# A nanobody interface with a STAS domain

The target was the sulfate transporter / antisigma-factor antagonist STAS protein of Candidatus Nitrosacidococcus, and the binder was a 121-residue nanobody, numbered sequentially along its chain. Every structure and binding outcome described here was computed, not measured.

Target: MSYKIETTSTKNFKIIGVLTFDTVINAGEEGIDLFEFVNDIRVDLQEVTHIDSAGLVLLISWMRYARLRNKSLQFLNVSEKILALAKVSDLDQIIPFS

Starting design: QVQLQESGGGLVQPGGSLRLSCAASGRTSGIRSMSWFRQAPGKEREFVATANWNTGSTFYADSVQGRFTVSRDNAKNTVYLQMNSLKPEDTAVYYCAIKIRIGADDYSYYWGQGTQVTVSS

Folding the sequences together gives this model.
Amino acid sequence: MSYKIETTSTKNFKIIGVLTFDTVINAGEEGIDLFEFVNDIRVDLQEVTHIDSAGLVLLISWMRYARLRNKSLQFLNVSEKILALAKVSDLDQIIPFS
Amino acid sequence: QVQLQESGGGLVQPGGSLRLSCAASGRTSGIRSMSWFRQAPGKEREFVATANWNTGSTFYADSVQGRFTVSRDNAKNTVYLQMNSLKPEDTAVYYCAIKIRIGADDYSYYWGQGTQVTVSS
Repeated sequence: MSYKIETTSTKNFKIIGVLTFDTVINAGEEGIDLFEFVNDIRVDLQEVTHIDSAGLVLLISWMRYARLRNKSLQFLNVSEKILALAKVSDLDQIIPFS
Repeated sequence: QVQLQESGGGLVQPGGSLRLSCAASGRTSGIRSMSWFRQAPGKEREFVATANWNTGSTFYADSVQGRFTVSRDNAKNTVYLQMNSLKPEDTAVYYCAIKIRIGADDYSYYWGQGTQVTVSS
């Protein structure tokens, strides 16, 4: 697998590597399992090296999960590439990048 | 359909260490994560730590971060909790919990009976 999720000392969930069609099912399920016990979820995207539209759908699915469970979720360190992909995919209004 | 057996609890002085074990048996295919919870007298059960079964990724409650380590042995369907630098506030019954996939988007949770940890001088 070409991704990793690390929990940092600040309780951020850092995503490292690839969020694409080939990785999003496994990454998504791992994230949900880790997020279960956290009320304020912080997902750091600084070390995401590759992302496609399936990766964006994953991010939306994590936001939806958080909302349904009455949790907050933030995406941190969102790259210009991710923002551009979100815009051309008409997802920039759905994903609240901060 | 899944049985969880905790062990390793006991009485220990402040600053001491204990290692808890939780072994799963029965229908154990599809394990997603194994977790530790604790309940002190008069308090609600609280989350302690979790381990993702396939990747080994972990997450800890703030109160135990840096002192407790969760690990797993996939071959034995067993999760461990190494508890170091124990404090009186850690006194509780510790419960093991397991999350198992039973369908495409369907999961079941199973709980052990608990093991007592007492930290007292």

The starting design sat against a helical stretch of the target and the neighbouring strands. Binder Arg32, Lys99 and Arg101 formed salt bridges with an acidic patch comprising target Glu29, Asp33 and Glu36. The binder's Phe37, Phe47 and Thr50 gathered around the target's own Phe37, while CDR2 reached from target Glu30 to the strands at Ile5 and Thr7.

Each mutant was compared with the parent sequence, meaning the best design up to that point. All mutations were in the binder.

## The CDR loops and the helical face

The first mutant had phenylalanine in place of Ser29 in CDR1 and serine in place of Gly103 in CDR3. Neither original residue touched the target consistently. Predicted binding was weaker, and no reliable pose emerged. Contacts did not explain this, although loop shape may have changed.

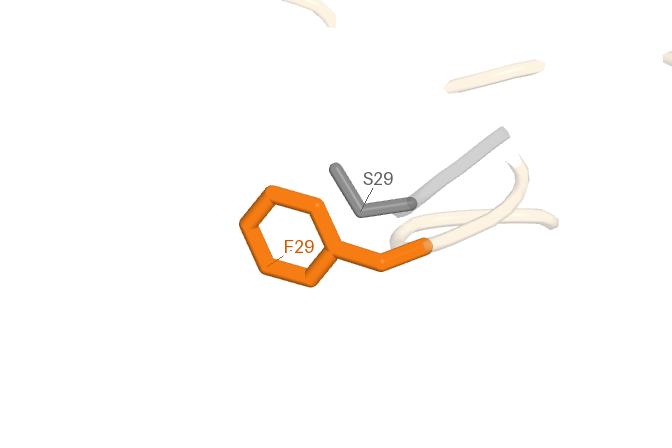
Phenylalanine in place of Ser29, with the old side chain gray, the new one orange and no target residue (blue in other close-ups) near enough to be drawn. The close-ups each come from a single predicted structure, whose polar contacts are dashed; the text follows the consensus of the predictions, so the two can differ.

Tryptophan was tested in place of Arg32, which formed salt bridges with target Glu29 and Asp33 and hydrogen-bonded to the Glu29 backbone. The modelled interface deteriorated sharply. The binder could not be placed with confidence, perhaps because the rigid indole fitted poorly against the helix.

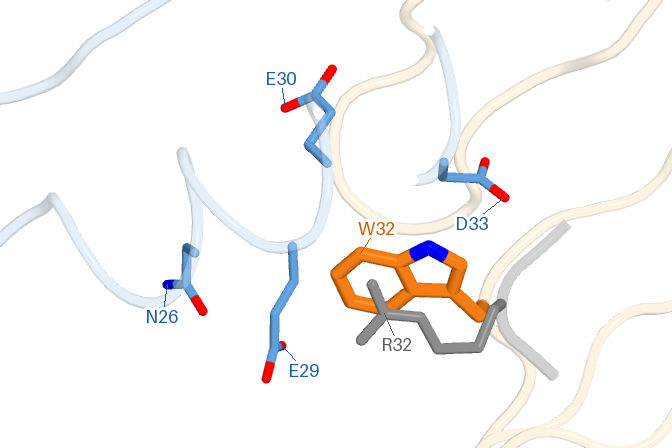
Tryptophan in place of Arg32, beside target Asn26, Glu29, Glu30 and Asp33.

With isoleucine in place of the same salt-bridging Arg32, predicted binding was essentially unchanged. Isoleucine lay against target Asp33, which gained hydrogen bonds from binder Ser33 and Asn52. These may have offset the lost salt bridges, so a positive charge here appeared dispensable.

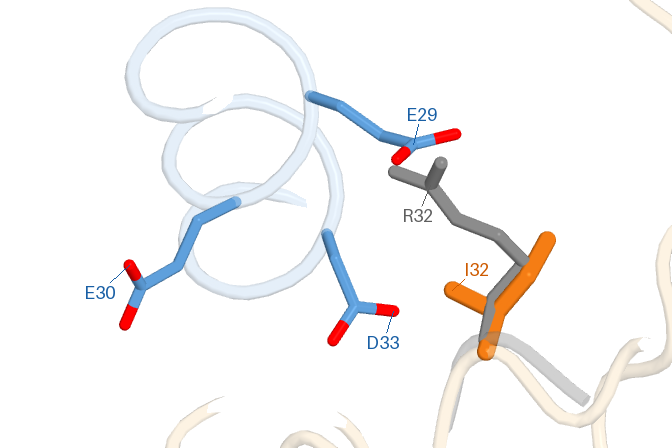
Isoleucine in place of Arg32, beside target Glu29, Glu30 and Asp33.

Serine in place of Phe59 was combined with proline in place of Lys99. The CDR2 phenylalanine had covered target Thr7, Lys11, Phe13 and Val38, and the CDR3 lysine had paired with Asp33 and Glu36. This mutant was expected to be a much weaker binder and had no dependable pose. Losing either the nonpolar cover or the charge pairing could have been responsible.

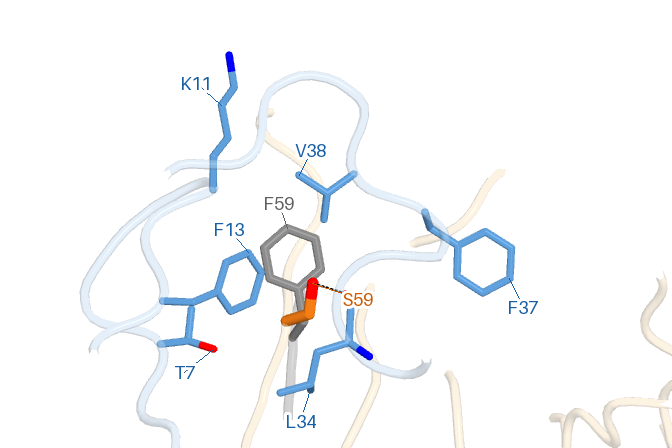
Serine in place of Phe59, near target Thr7, Lys11, Phe13 and Val38.

Another mutant put tyrosine in place of Arg32, opposite target Glu29 and Asp33. Predicted binding was far weaker, with no convincing placement. Together with the tryptophan and isoleucine results, this suggested that aromatic bulk was a greater problem here than loss of charge.

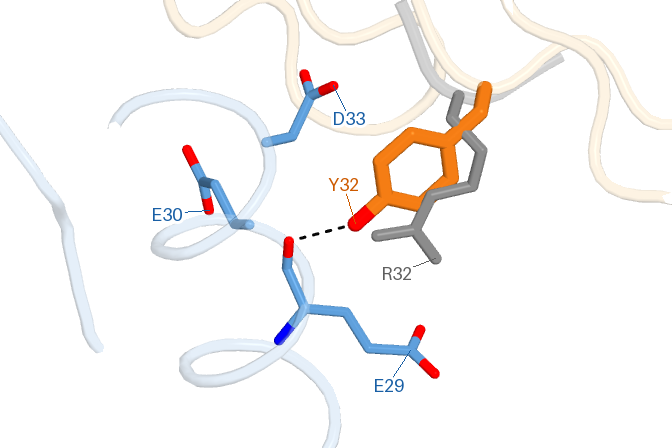
Tyrosine in place of Arg32, beside target Glu29, Glu30 and Asp33.

## Around target Phe37 and the acidic patch

Valine was introduced in place of Thr50, a CDR2 residue resting on target Phe37. The modelled interaction stayed about as strong. Valine only grazed target Leu34, and its similar size probably allowed it to stand in for threonine.

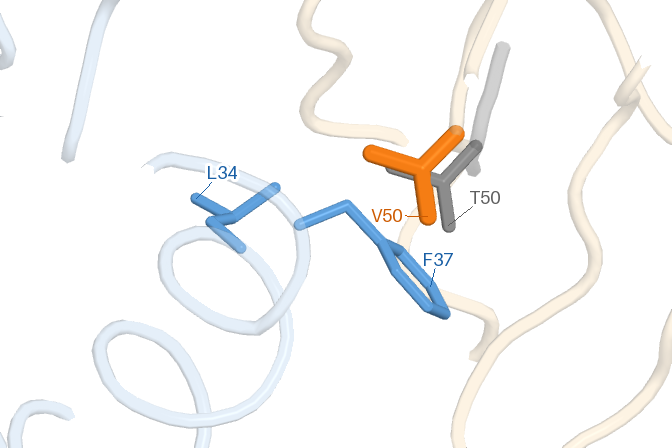
Valine in place of Thr50, near target Leu34 and Phe37.

Glycine in place of Ser35 removed a side chain at the end of CDR1 that only brushed target Phe37. The mutation was expected to hurt considerably, and the pose became uncertain. So faint a contact did not account for this; glycine may have loosened the strand supporting the loop.

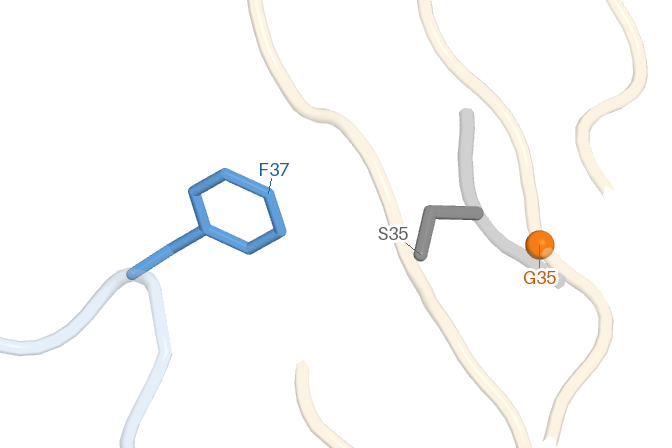
Glycine in place of Ser35, near target Phe37.

Lysine in place of Arg32 was paired with alanine in place of Ser57. The arginine had bridged target Glu29 and Asp33, while the CDR2 serine had touched Leu34 and hydrogen-bonded to Glu30 and the Ile5 backbone. The modelled interface deteriorated severely, leaving no reliable pose. Because lysine kept the charge, the missing serine hydroxyl was a plausible cause, but neither mutation was tested alone.

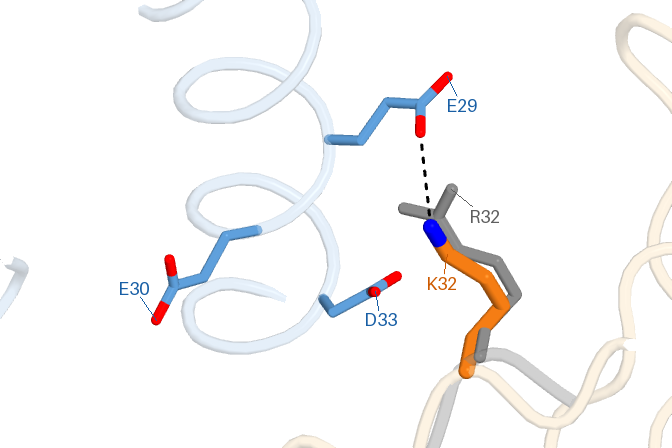
Lysine in place of Arg32, beside target Glu29, Glu30 and Asp33.

Asparagine in place of Arg32 and tyrosine in place of Lys99 together replaced residues that had bridged target Glu29, Asp33 and Glu36. Predicted binding was much weaker, and the complex could not be modelled confidently. Removing two positive charges from the acidic patch may have been too costly, although the tyrosine's bulk could also have mattered.

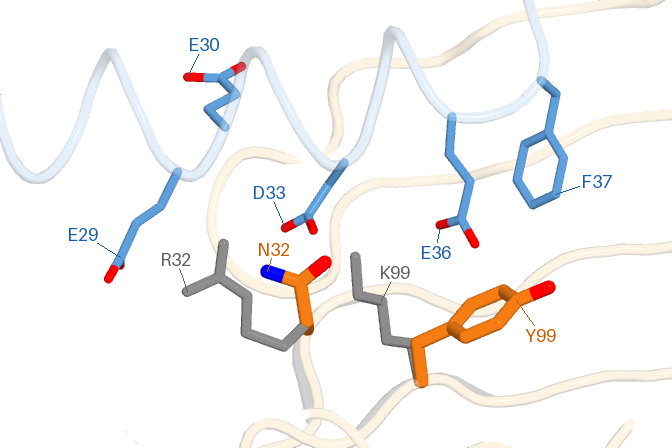
Asparagine in place of Arg32 and tyrosine in place of Lys99, laid onto the parent's pose near target Glu29, Asp33 and Glu36.

Tyrosine in place of Ser35 enlarged the residue that skimmed target Phe37. It was expected neither to help nor to hurt appreciably. The new ring lay against that phenylalanine, suggesting that there was room for it but little net benefit.

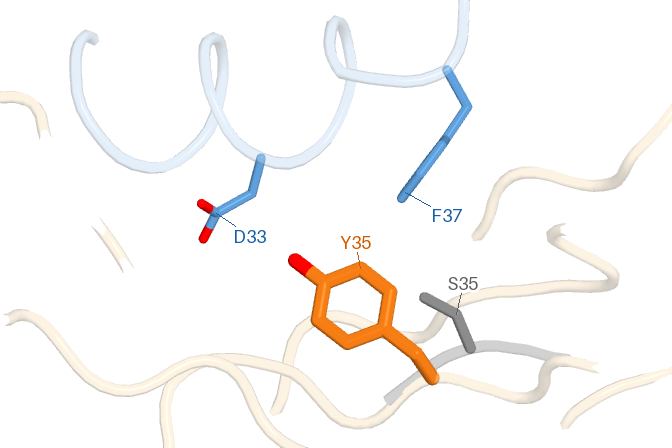
Tyrosine in place of Ser35, near target Asp33 and Phe37.

## The strand edge and the neighbouring helix

Threonine was tested in place of Ser57, which contacted the target's Ile5 backbone, Glu30 and Leu34. The modelled interaction got much stronger, and this mutant became the parent sequence. Threonine kept both hydrogen bonds and the Leu34 contact, and binder Phe59 now also reached target Phe37. The added methyl group may have tightened packing or steadied the hydroxyl in its bonding position.

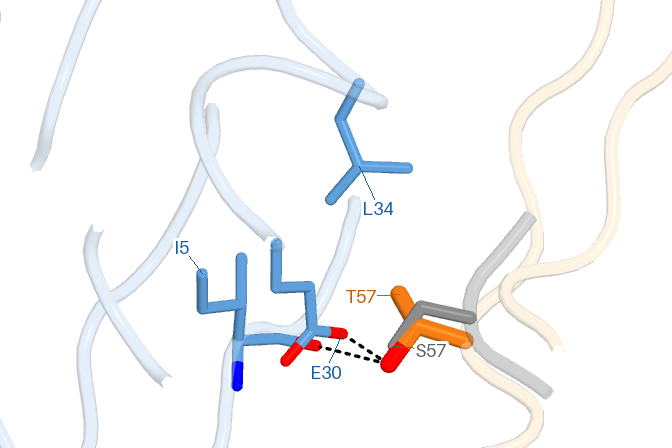
Threonine in place of Ser57, among target Ile5, Glu30 and Leu34.

The next mutant carried leucine in place of Arg32, the partner of target Glu29 and Asp33, and glutamate in place of Ser35, at the edge of target Phe37. It was expected to be a far weaker binder. Leucine still touched Glu29 and Asp33, and binder Ser33 and Asn52 gained hydrogen bonds to Asp33. However, the glutamate lay close to target Asp33 and Glu36, while binder Thr50 lost its contact with target Phe37 and binder Phe59 lost Thr7. Repulsion between like charges was a likely contributor, though it was not isolated.

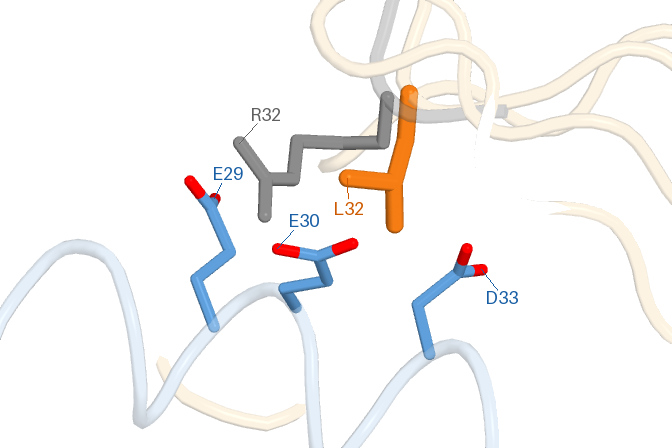
Leucine in place of Arg32, beside target Glu29, Glu30 and Asp33.

Serine in place of Arg101 removed a CDR3 salt bridge to target Glu29. Predicted binding was stronger, and the mutation was carried forward alongside Thr57. The serine made no lasting contact with the target, so contacts did not explain the gain. A smaller residue may have eased crowding in the loop.

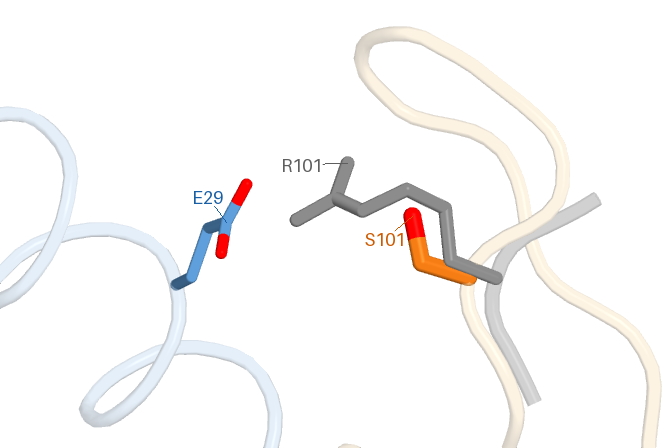
Serine in place of Arg101, near target Glu29.

Isoleucine was then put in place of Thr50, against target Phe37. The modelled interface deteriorated markedly. Isoleucine kept that contact and binder Arg32 gained a hydrogen bond to the Glu29 backbone, but binder Phe59 no longer reached target Phe37. Since valine had been tolerated in an earlier parent, the extra carbon may have overfilled the space.

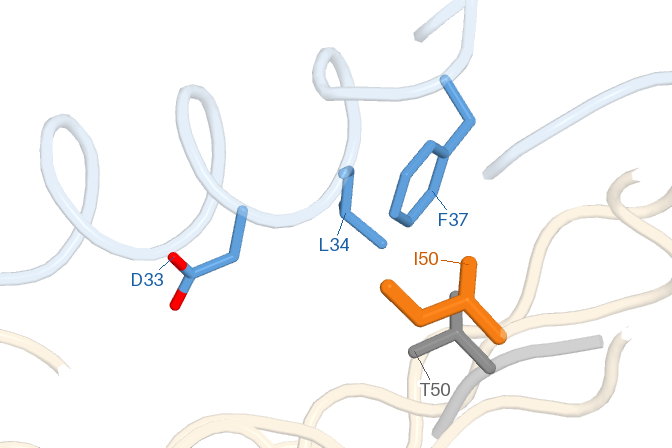
Isoleucine in place of Thr50, near target Asp33, Leu34 and Phe37.

## CDR1 and CDR2 along the helix

Proline was tested in place of Arg32, which in this parent lay against target Asp33 and formed a salt bridge with it. The modelled interaction got far weaker, and no trustworthy pose was found. As isoleucine had been accepted without a charge, proline's constraint on the CDR1 backbone was a likelier cause.

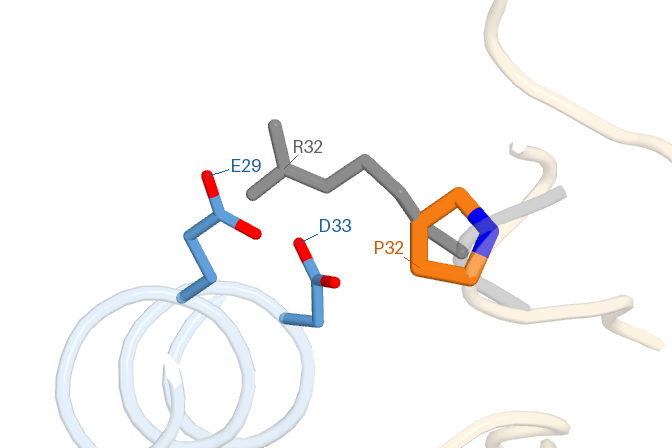
Proline in place of Arg32, laid onto the parent's pose near target Glu29 and Asp33.

Isoleucine in place of Thr55 was combined with tyrosine in place of Thr57. Both threonines had hydrogen-bonded to target Glu30, and Thr57 had also touched Leu34. The pair was expected to hurt greatly, and the binder's position was unresolved. Loss of the two short hydrogen-bond donors, crowding by tyrosine, or both could explain this.

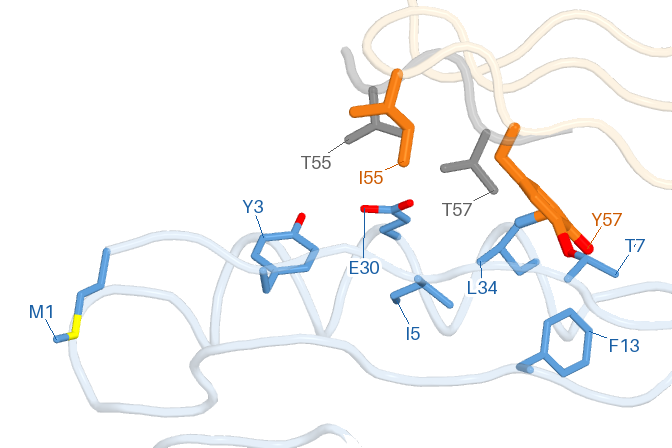
Isoleucine in place of Thr55 and tyrosine in place of Thr57, near target Tyr3, Ile5, Glu30 and Leu34.

Tyrosine in place of Ser33, which had no stable target contact, was paired with methionine in place of Asn52, which touched target Glu30. The modelled interface improved, and both mutations were kept. Tyrosine lay across target Asp33 and Phe37 and hydrogen-bonded to Glu36, while methionine spanned Glu30, Asp33 and Leu34. Binder Ser35 settled against target Phe37, Lys99 shifted its packing from Asp33 to Glu36, and Tyr109 stopped packing against Glu36 but kept its hydrogen bond. Fuller coverage of the helix probably helped, although the two contributions could not be separated.

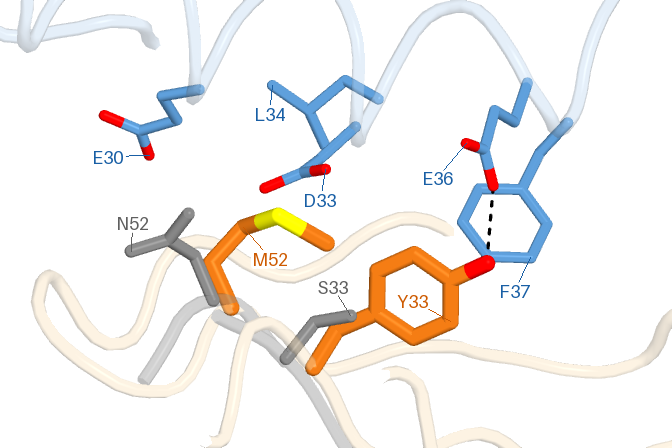
Tyrosine in place of Ser33 and methionine in place of Asn52, against target Glu30, Asp33, Leu34, Glu36 and Phe37.

## The final design

The best design overall combined Tyr33, Met52, Thr57 and Ser101. Its interface was modelled with confidence, and it was expected to be a much stronger binder than the starting design.

Final design: QVQLQESGGGLVQPGGSLRLSCAASGRTSGIRYMSWFRQAPGKEREFVATAMWNTGTTFYADSVQGRFTVSRDNAKNTVYLQMNSLKPEDTAVYYCAIKISIGADDYSYYWGQGTQVTVSS

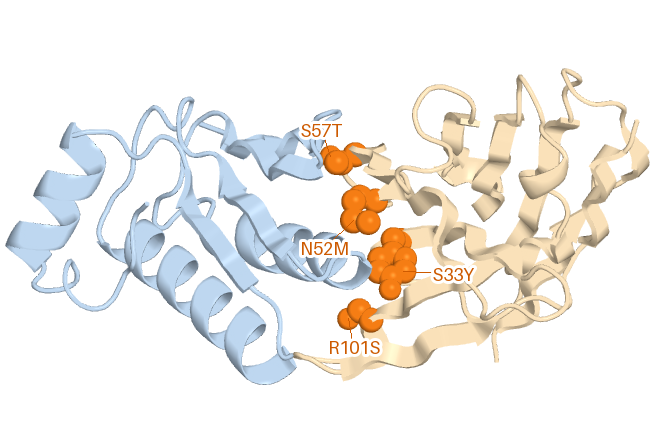
The final complex, with the target pale blue, the binder pale orange and side chains that differ from the start as orange spheres.

## What the target favors

The predictions favored short hydroxyl-bearing residues in CDR2 facing target Glu30: threonine at binder position 55 and especially at 57, which also bonded to the Ile5 backbone. Alongside them, the backbone of binder Thr58 bonded to target Thr7, and binder Phe59 provided aromatic cover between the strands and the helix.

Around target Phe37 and Leu34, the models favored fitted, largely nonpolar packing from binder Phe37, Phe47 and the Tyr33 and Met52 pair, with nothing larger than threonine or valine at position 50. The acidic patch was met by binder Arg32 and Lys99 and by hydrogen bonds from Tyr33 and Tyr109. Not every salt bridge was needed, since isoleucine was tolerated at 32 and serine was preferred at 101.

The predictions argued against aromatics or proline at binder position 32, glycine at 35 and isoleucine at 50. Less certainly, because the evidence came from double mutants, they also disfavored an acidic residue at 35, replacing Phe59 or Lys99, and giving up the short hydroxyl-bearing side chains at 55 and 57.